Engineer: The target is a phage tail assembly chaperone from Pseudomonas: MNGFAVNAAGGFRAVSDSSGVGEGETFSLEVPAVYVTPLADVERAWRDAEVVRVSWLRDRHRDQIDAGISTTLTAEQFGGLLVYIQSLRDWPQSADFPDMTKRPAPPDWLAGQTE

The starting nanobody, numbered sequentially along its chain, is: QVQLQESGGGLVQPGGSLRLSCAASGSIFRFIMMGWYRQTPGNQRELVATIADDGWKEYADSLKGRFTISRENAENTVYLQMNSLKPEDTAIYYCKYLLLGRGGSGDTYWGQGTQVTVSS

Predicted starting complex, target first:
């Protein structure tokens, strides 16, 4: 009898029968009526993606310095970028985590650079 | 609150050397970037050198090779070694600390400035 192994957060996975249920799971014949990903997992995924999205700007600045050419970002903008990246790395340890309305805010100029 | 104390400025002959220091005191969560800027009358402050928390350094192109930025982590101090000084290096030198607070905001702190005068 096919069913689902359901965890306490409402996540689920398909199993062949109740013997496929692991620690912390319960067997169900139906998909739970409401499935939600824990907010902490959502916020870590967002943070990881955001770090990837903006890290190339740091890499470009350093590459431009090494090449001896004019930088696209000013030193002040670069400092703001480093602040943002570190605030993202710290996000899971913030007292505001995992409240998405209190995420670290990017520098105002960032949108003009990531098109 | 964070306070910065600069020292090491003064009068020096062309070709001479000075070492500036800037010590930070107060409640500091994270260092992001520390640096030196300079200003002459009637002009904007200009970058001299920066050092990021991971040790990455940036210098103004015209000063590369003559000036060296370094950091003493145990003393919360950043240094600027200035060699082969020229009259054109005469300026007020300011240290800048860019810090991250526990609330996730970036905070900029400037020192009071120290005068460097290079004259024969």
């Amino acid at each position: 009898m096919n069913g689902f192994a359901v965890n306490a957060a409402g996540g689920f996975r398909a199993v062949s029968d109740s013997s496929g249920v692991g620690e912390g799971e319960t067997f169900s014949l139906e998909v739970p009526a409401v499935y939600v990903t824990p907010l902490a997992d959502v916020e870590r995924a967002w943070r990881d993606a955001e770090v990837v999205r903006v890290s190339w700007l740091r890499d470009r600045h350093r590459d431009q310095i090494d090449a001896g050419i004019s930088t696209t970002l000013t030193a002040e903008q670069f400092g703001g970028l480093l602040v943002y990246i570190q605030s993202l790395r710290d996000w899971p340890q913030s007292a505001d985590f995992p409240d998405m309305t209190k995420r670290p805010a990017p520098p105002d100029w960032l949108a003009g650079q990531t098109e | 609150q964070v306070q910065l104390q600069e020292s090491g400025g003064g009068l020096v002959q062309p070709g001479g050397s000075l070492r500036l220091s800037c010590a930070a005191s107060g409640s500091i969560f994270r260092f992001i970037m520390m640096g030196w800027y300079r200003q002459t009358p009637g002009n904007q402050r200009e970058l001299v050198a920066t050092i990021a928390d991971d040790g990455w350094k940036e210098y103004a192109d015209s000063l590369k090779g003559r000036f060296t930025i370094s950091r003493e982590n145990a003393e919360n101090t950043v240094y600027l070694q200035m060699n082969s000084l020229k009259p054109e290096d005469t300026a007020i030198y300011y240290c800048k600390y860019l810090l991250l607070g526990r609330g996730g905001s970036g905070d900029t702190y400037w020192g009071q400035g120290t005068q460097v005068t290079v004259s024969s």

Analyst: All structures and binding outcomes here come from computer modelling, not measurement.

Engineer: The first variant changes F to Y at position 29 and W to F at position 56. The binder's F29, in CDR1, grazes target D90, while W56, in CDR2, rests against target R62, I65 and D66. What is the impact on binding?

Analyst: Positive, by prediction, so this becomes the parent, the design that new edits build on. Y29 still only grazes D90, and F56 keeps R62 and I65 but leaves D66. A smaller nonpolar ring may fit better there, though neither edit can take the credit alone.

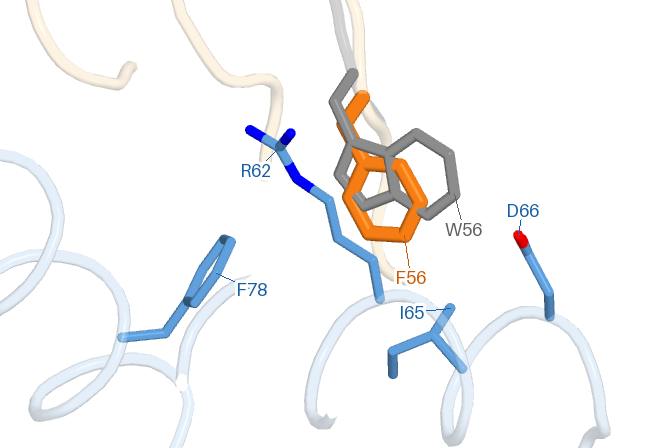
W to F at position 56 beside target R62, I65, D66 and F78, with the old side chain gray, the new one orange and target residues blue. Dashes in these pictures mark polar contacts in a single prediction; the text counts only contacts that most of the models share.

Engineer: Next come Y to R at position 29 and E to D at position 58. Y29 brushes target D90, and E58, in CDR2, hydrogen-bonds to target H61 and touches I65. Does this variant hold on more tightly?

Analyst: Seemingly not; its predicted grip loosens, so the parent stays. R29 finds no steady partner, and D58 keeps I65 but loses the hydrogen bond. Aspartate may be too short to reach H61, although either edit could be responsible.

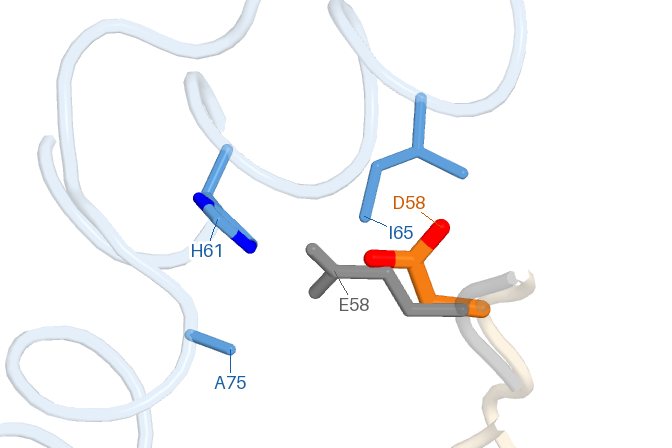
E to D at position 58, with target H61, I65 and A75.

Engineer: Give a verdict on F to Y at position 56, where the ring lies against target R62 and I65: tighter, looser or the same?

Analyst: Looser, in the model. Y56 keeps those contacts, touches D66, and hydrogen-bonds to both D66 and the R62 backbone. The new bonds may not repay the cost of pulling water away from polar groups. We keep F56.

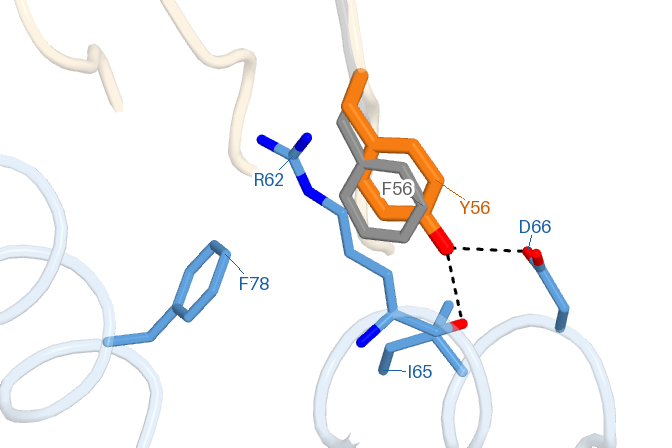
F to Y at position 56, with target R62, I65, D66 and F78.

Engineer: In CDR3, L100 sits against target Q86 and S87. After L to F at position 100, how well does the nanobody bind?

Analyst: About as well as before, the prediction says. F100 spreads onto target V83 and D90 too, so a larger nonpolar group seems tolerated without being useful. The parent keeps leucine.

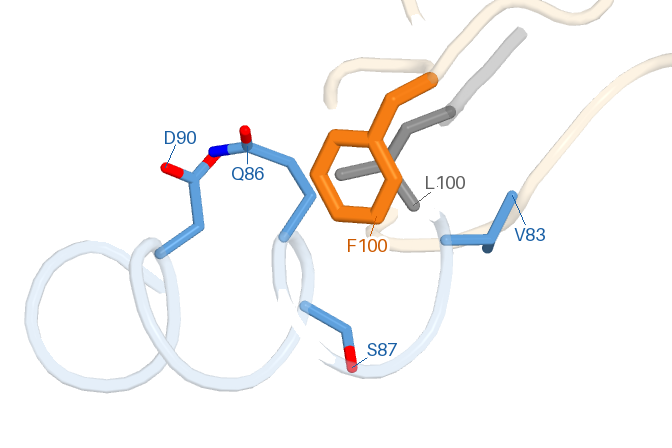
L to F at position 100, with target V83, Q86, S87 and D90.

Engineer: M33, in CDR1, lies over target G79. Does M to R at position 33 make a better binder than the parent?

Analyst: No, it is predicted to be far poorer, and we drop it. The model cannot place this variant with confidence. Glycine leaves a bare patch on the target helix, which plausibly suits a flexible nonpolar side chain and offers nothing to offset a buried charge.

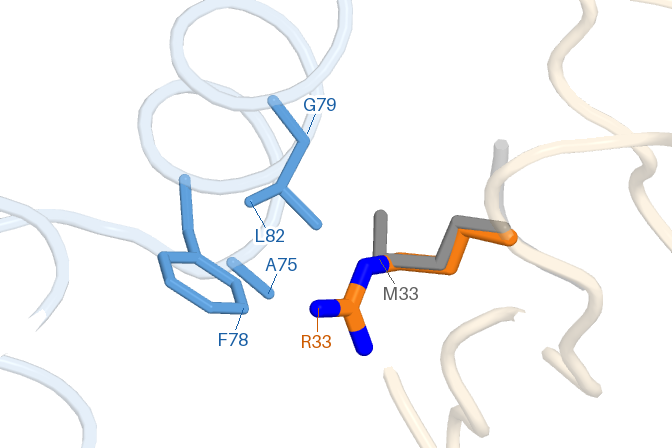
M to R at position 33, laid onto the earlier design's pose, with target A75, F78, G79 and L82.

Engineer: Y29 has only a glancing contact with target D90. Will the target be bound less tightly after Y to L at position 29?

Analyst: No, about equally tightly in the prediction. L29 makes no lasting contact, and its neighbour R30 stops packing against target Q86 and D90. Tyrosine seems to contribute little in this parent, but with no gain from replacing it, it stays.

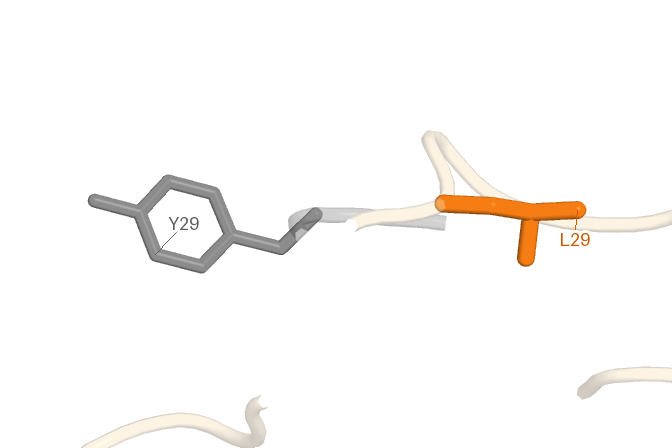
Y to L at position 29, with the old binder laid onto the new pose and no target residue close enough to draw.

Engineer: D54, in CDR2, forms a salt bridge with target R62. How would you describe the impact of D to E at position 54?

Analyst: Positive, according to the model, and E54 joins the parent. It makes the same salt bridge, so the contacts alone don't explain the gain. The extra methylene may let the charges meet with less strain.

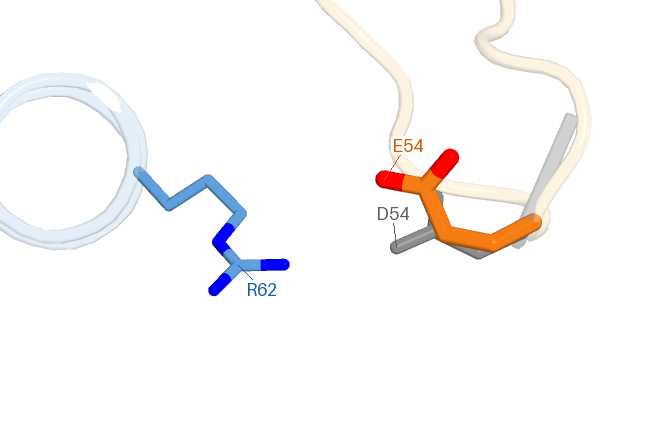
D to E at position 54, with target R62.

Engineer: S105, in CDR3, just skims target V83. Does S to D at position 105 tighten the hold?

Analyst: Seemingly not; the computed grip stays similar. D105 also skims V83, and its charge probably remains in water, where it matters little. Serine stays.

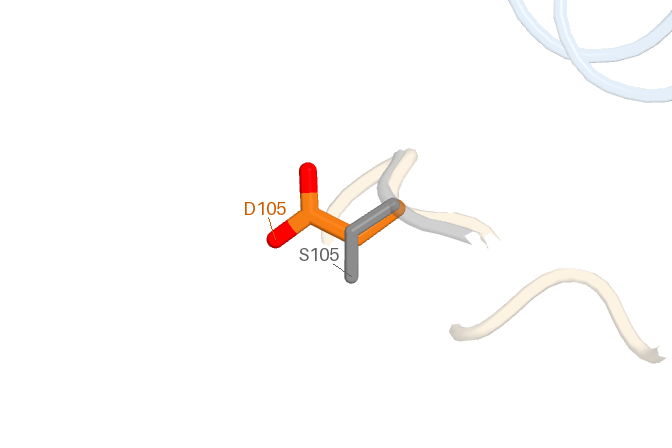
S to D at position 105, with no target residue close enough to draw.

Engineer: What is the verdict on L to H at position 100, replacing the leucine against target Q86 and S87?

Analyst: Looser, by prediction, so leucine remains. H100 keeps both contacts, adds V83, and hydrogen-bonds to the side chain and backbone of S87. Meanwhile, the binder's Y29 loses a hydrogen bond it makes to target D90 in this parent. Since phenylalanine is tolerated, histidine's polarity is a likelier problem than its size.

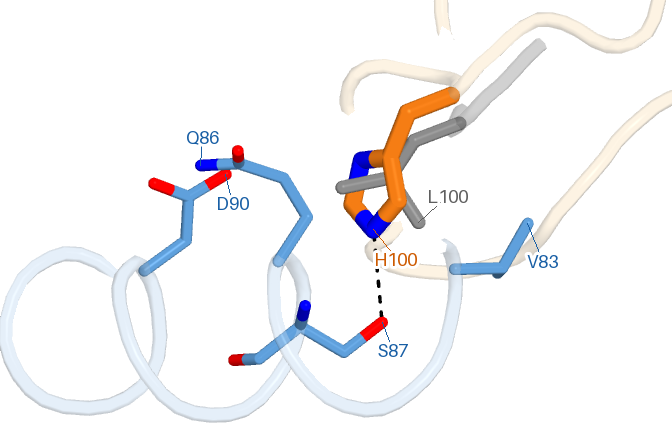
L to H at position 100, with target V83, Q86, S87 and D90.

Engineer: Now take R to T at position 30 with L to Y at position 100. R30, in CDR1, packs against target Q86 and D90 and forms a salt bridge with D90, while L100 meets Q86 and S87. How well does this bind?

Analyst: Much less well than the parent, the model suggests, so neither edit is kept. T30 scarcely reaches Q86, Y100 adds a contact with D90, and Y29 loses its hydrogen bond. The missing salt bridge is a plausible cause, but the new hydroxyl at position 100 could contribute.

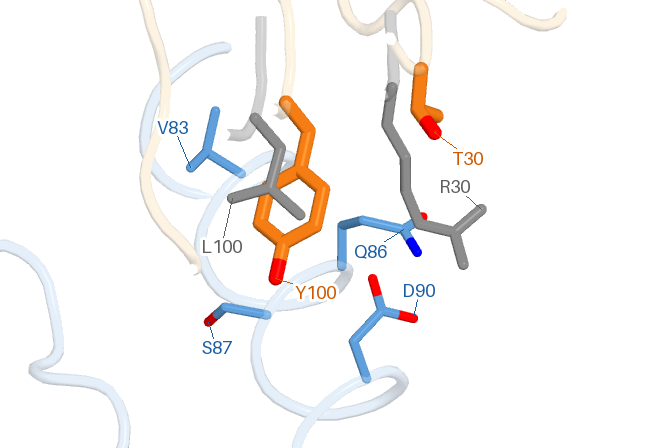
L to Y at position 100 and R to T at position 30, with target V83, Q86, S87 and D90.

Engineer: I32, in CDR1, nestles against target L82, V83 and Q86. Is the variant with I to Q at position 32 a better binder?

Analyst: No, it is expected to be much poorer, and isoleucine stays. No reliable binding arrangement emerges. L82 and V83 form a greasy patch that likely needs a hydrophobic partner, and a polar amide would cover it poorly.

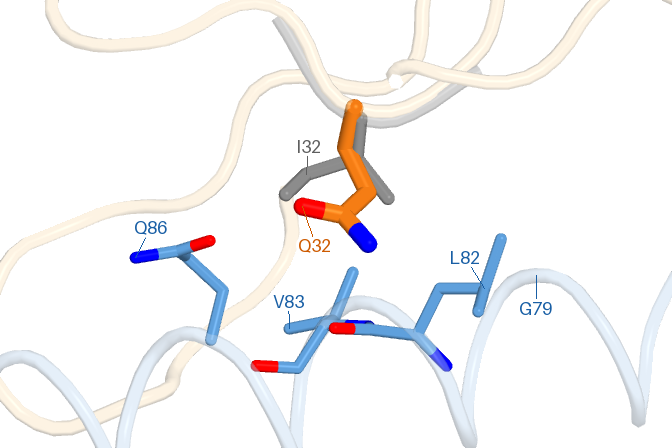
I to Q at position 32, laid onto the earlier design's pose, with target G79, L82, V83 and Q86.

Engineer: In CDR3, G104 grazes target S87 and G106 grazes target V83. Does binding weaken after G to K at position 104 and G to T at position 106?

Analyst: No, predicted binding is about equal, and the parent is unchanged. K104 reaches target W91 and P104, forms a salt bridge with D96, and hydrogen-bonds to the backbone of target K102. T106 settles on V83. These contacts bring no net benefit, perhaps because exposed polar pairs compete with water, or because the edits offset each other.

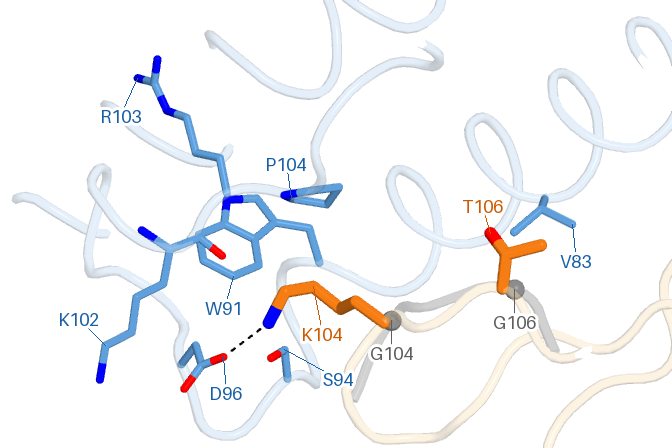
G to K at position 104 and G to T at position 106, with target V83, W91, S94, D96, K102, R103 and P104.

Engineer: What is the impact of R to Y at position 30 alone, where arginine lies along target Q86 and pairs with D90?

Analyst: Negative, in the prediction. Y30 touches and hydrogen-bonds to Q86 but gives up D90. A neutral hydrogen bond apparently cannot replace the charge pair, so R30 remains.

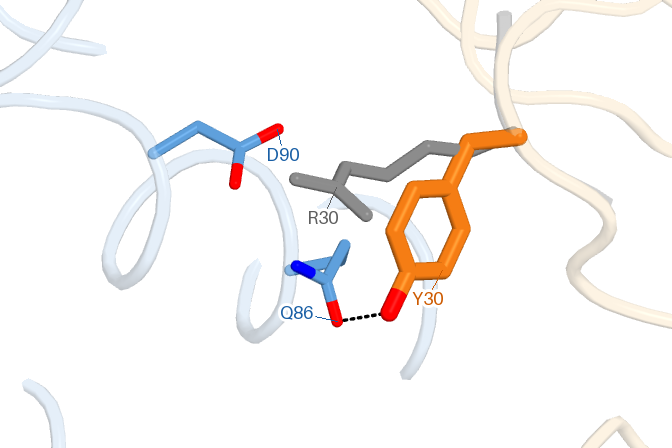
R to Y at position 30, with target Q86 and D90.

Engineer: Consider Y to D at position 29 with L to K at position 100. Y29 hydrogen-bonds to target D90, and L100 rests on Q86 and S87. Does this variant hold on more tightly?

Analyst: Seemingly not; the modelled grip loosens sharply, and both edits are discarded. D29 has no stable contact, while K100 keeps Q86 and S87 and gains a salt bridge to D90. D90 may repel the new aspartate, or lysine may be costly at a site that prefers nonpolar groups. This variant cannot separate those effects.

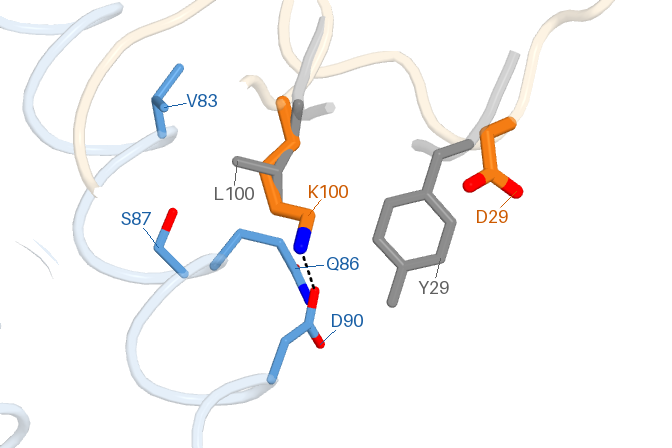
L to K at position 100 and Y to D at position 29, with target V83, Q86, S87 and D90.

Engineer: Tighter, looser or the same for I to E at position 32, the residue covering target L82, V83 and Q86?

Analyst: Far looser, as computed, so I32 stays. The nanobody docks differently, with E32 touching target V51, hydrogen-bonding to S55 and forming salt bridges with R58 and R89. As with glutamine, a polar group seems incompatible with the original hydrophobic patch.

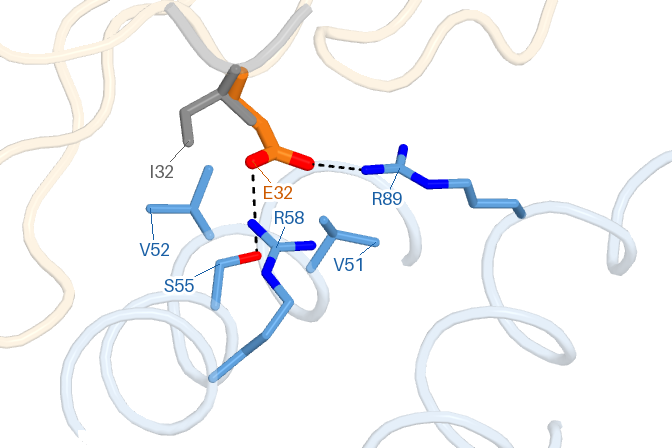
I to E at position 32, with the old binder laid onto the new pose and target V51, V52, S55, R58 and R89.

Engineer: R30 contacts target Q86 and supplies the salt bridge to D90. How well does the nanobody bind after R to I at position 30?

Analyst: Less well, the model predicts, and arginine stays. I30 keeps only Q86, although the binder's Y29 now packs against D90. Every replacement here loses the salt bridge and fares worse, which points to the positive charge being important.

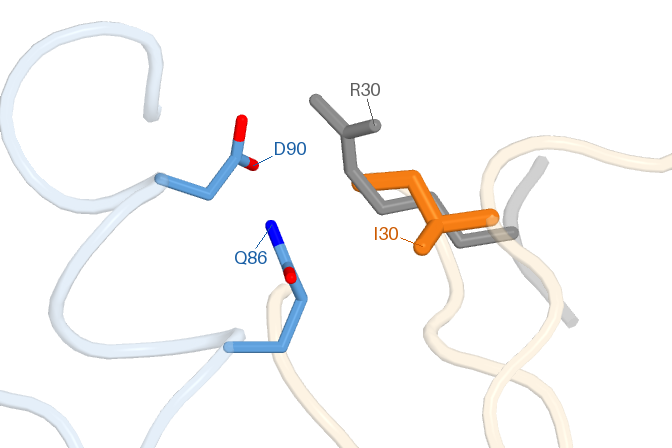
R to I at position 30, with target Q86 and D90.

Engineer: G104 makes only a faint contact with target S87. Does G to L at position 104 give a better binder than the parent?

Analyst: Yes, it is predicted to be better, and the edit is kept. L104 lies against target S87, D90, W91 and S94, and Y29 gains packing against D90. Leucine probably fills space that glycine leaves empty, burying nonpolar surface beside the tryptophan without bringing a charge.

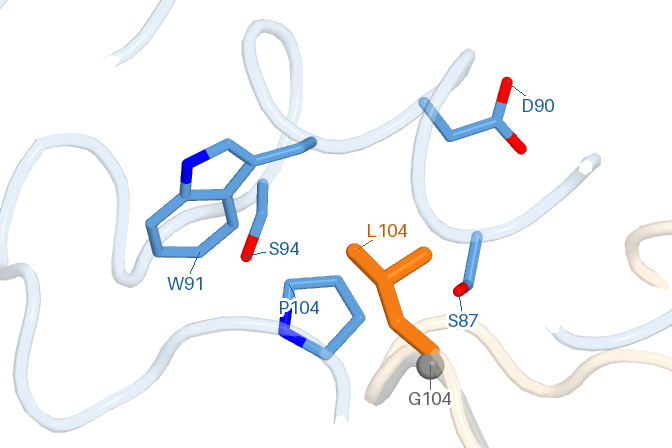
G to L at position 104, with target S87, D90, W91, S94 and P104.

Engineer: Which design is best overall?

Analyst: That last variant, carrying Y29, E54, F56 and L104. Its interface is modelled with confidence, and it is predicted to bind far better than the starting nanobody. Its sequence is: QVQLQESGGGLVQPGGSLRLSCAASGSIYRFIMMGWYRQTPGNQRELVATIADEGFKEYADSLKGRFTISRENAENTVYLQMNSLKPEDTAIYYCKYLLLGRGLSGDTYWGQGTQVTVSS

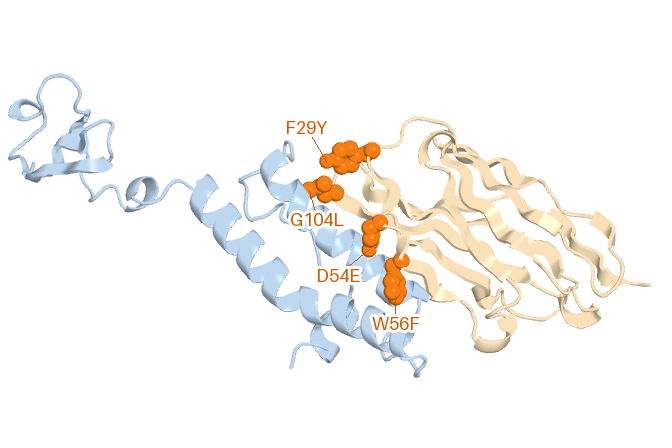
The whole final complex, with the target pale blue, the binder pale orange and side chains that differ from the start as orange spheres.

Engineer: What does this target want from a binder?

Analyst: The predictions favor nonpolar cover over a mostly helical surface. The binder's I32 and M33 appear central, covering target L82, V83 and G79, with L98 alongside. Position 100 takes leucine or phenylalanine against Q86 and S87, position 104 benefits from leucine beside W91, and position 56 prefers phenylalanine to tyrosine against R62 and I65.

Around that cover, they favor matched charges: R30 for target D90 and E54 for target R62. The binder's E58 and framework Y37 hydrogen-bond to target H61 and E76 respectively, though neither is tested alone. Positions 29 and 105 tolerate some change.

They argue against polar or charged side chains at position 32, arginine at 33, losing the charge at 30, and adding polarity at 56 or 100 just to gain hydrogen bonds.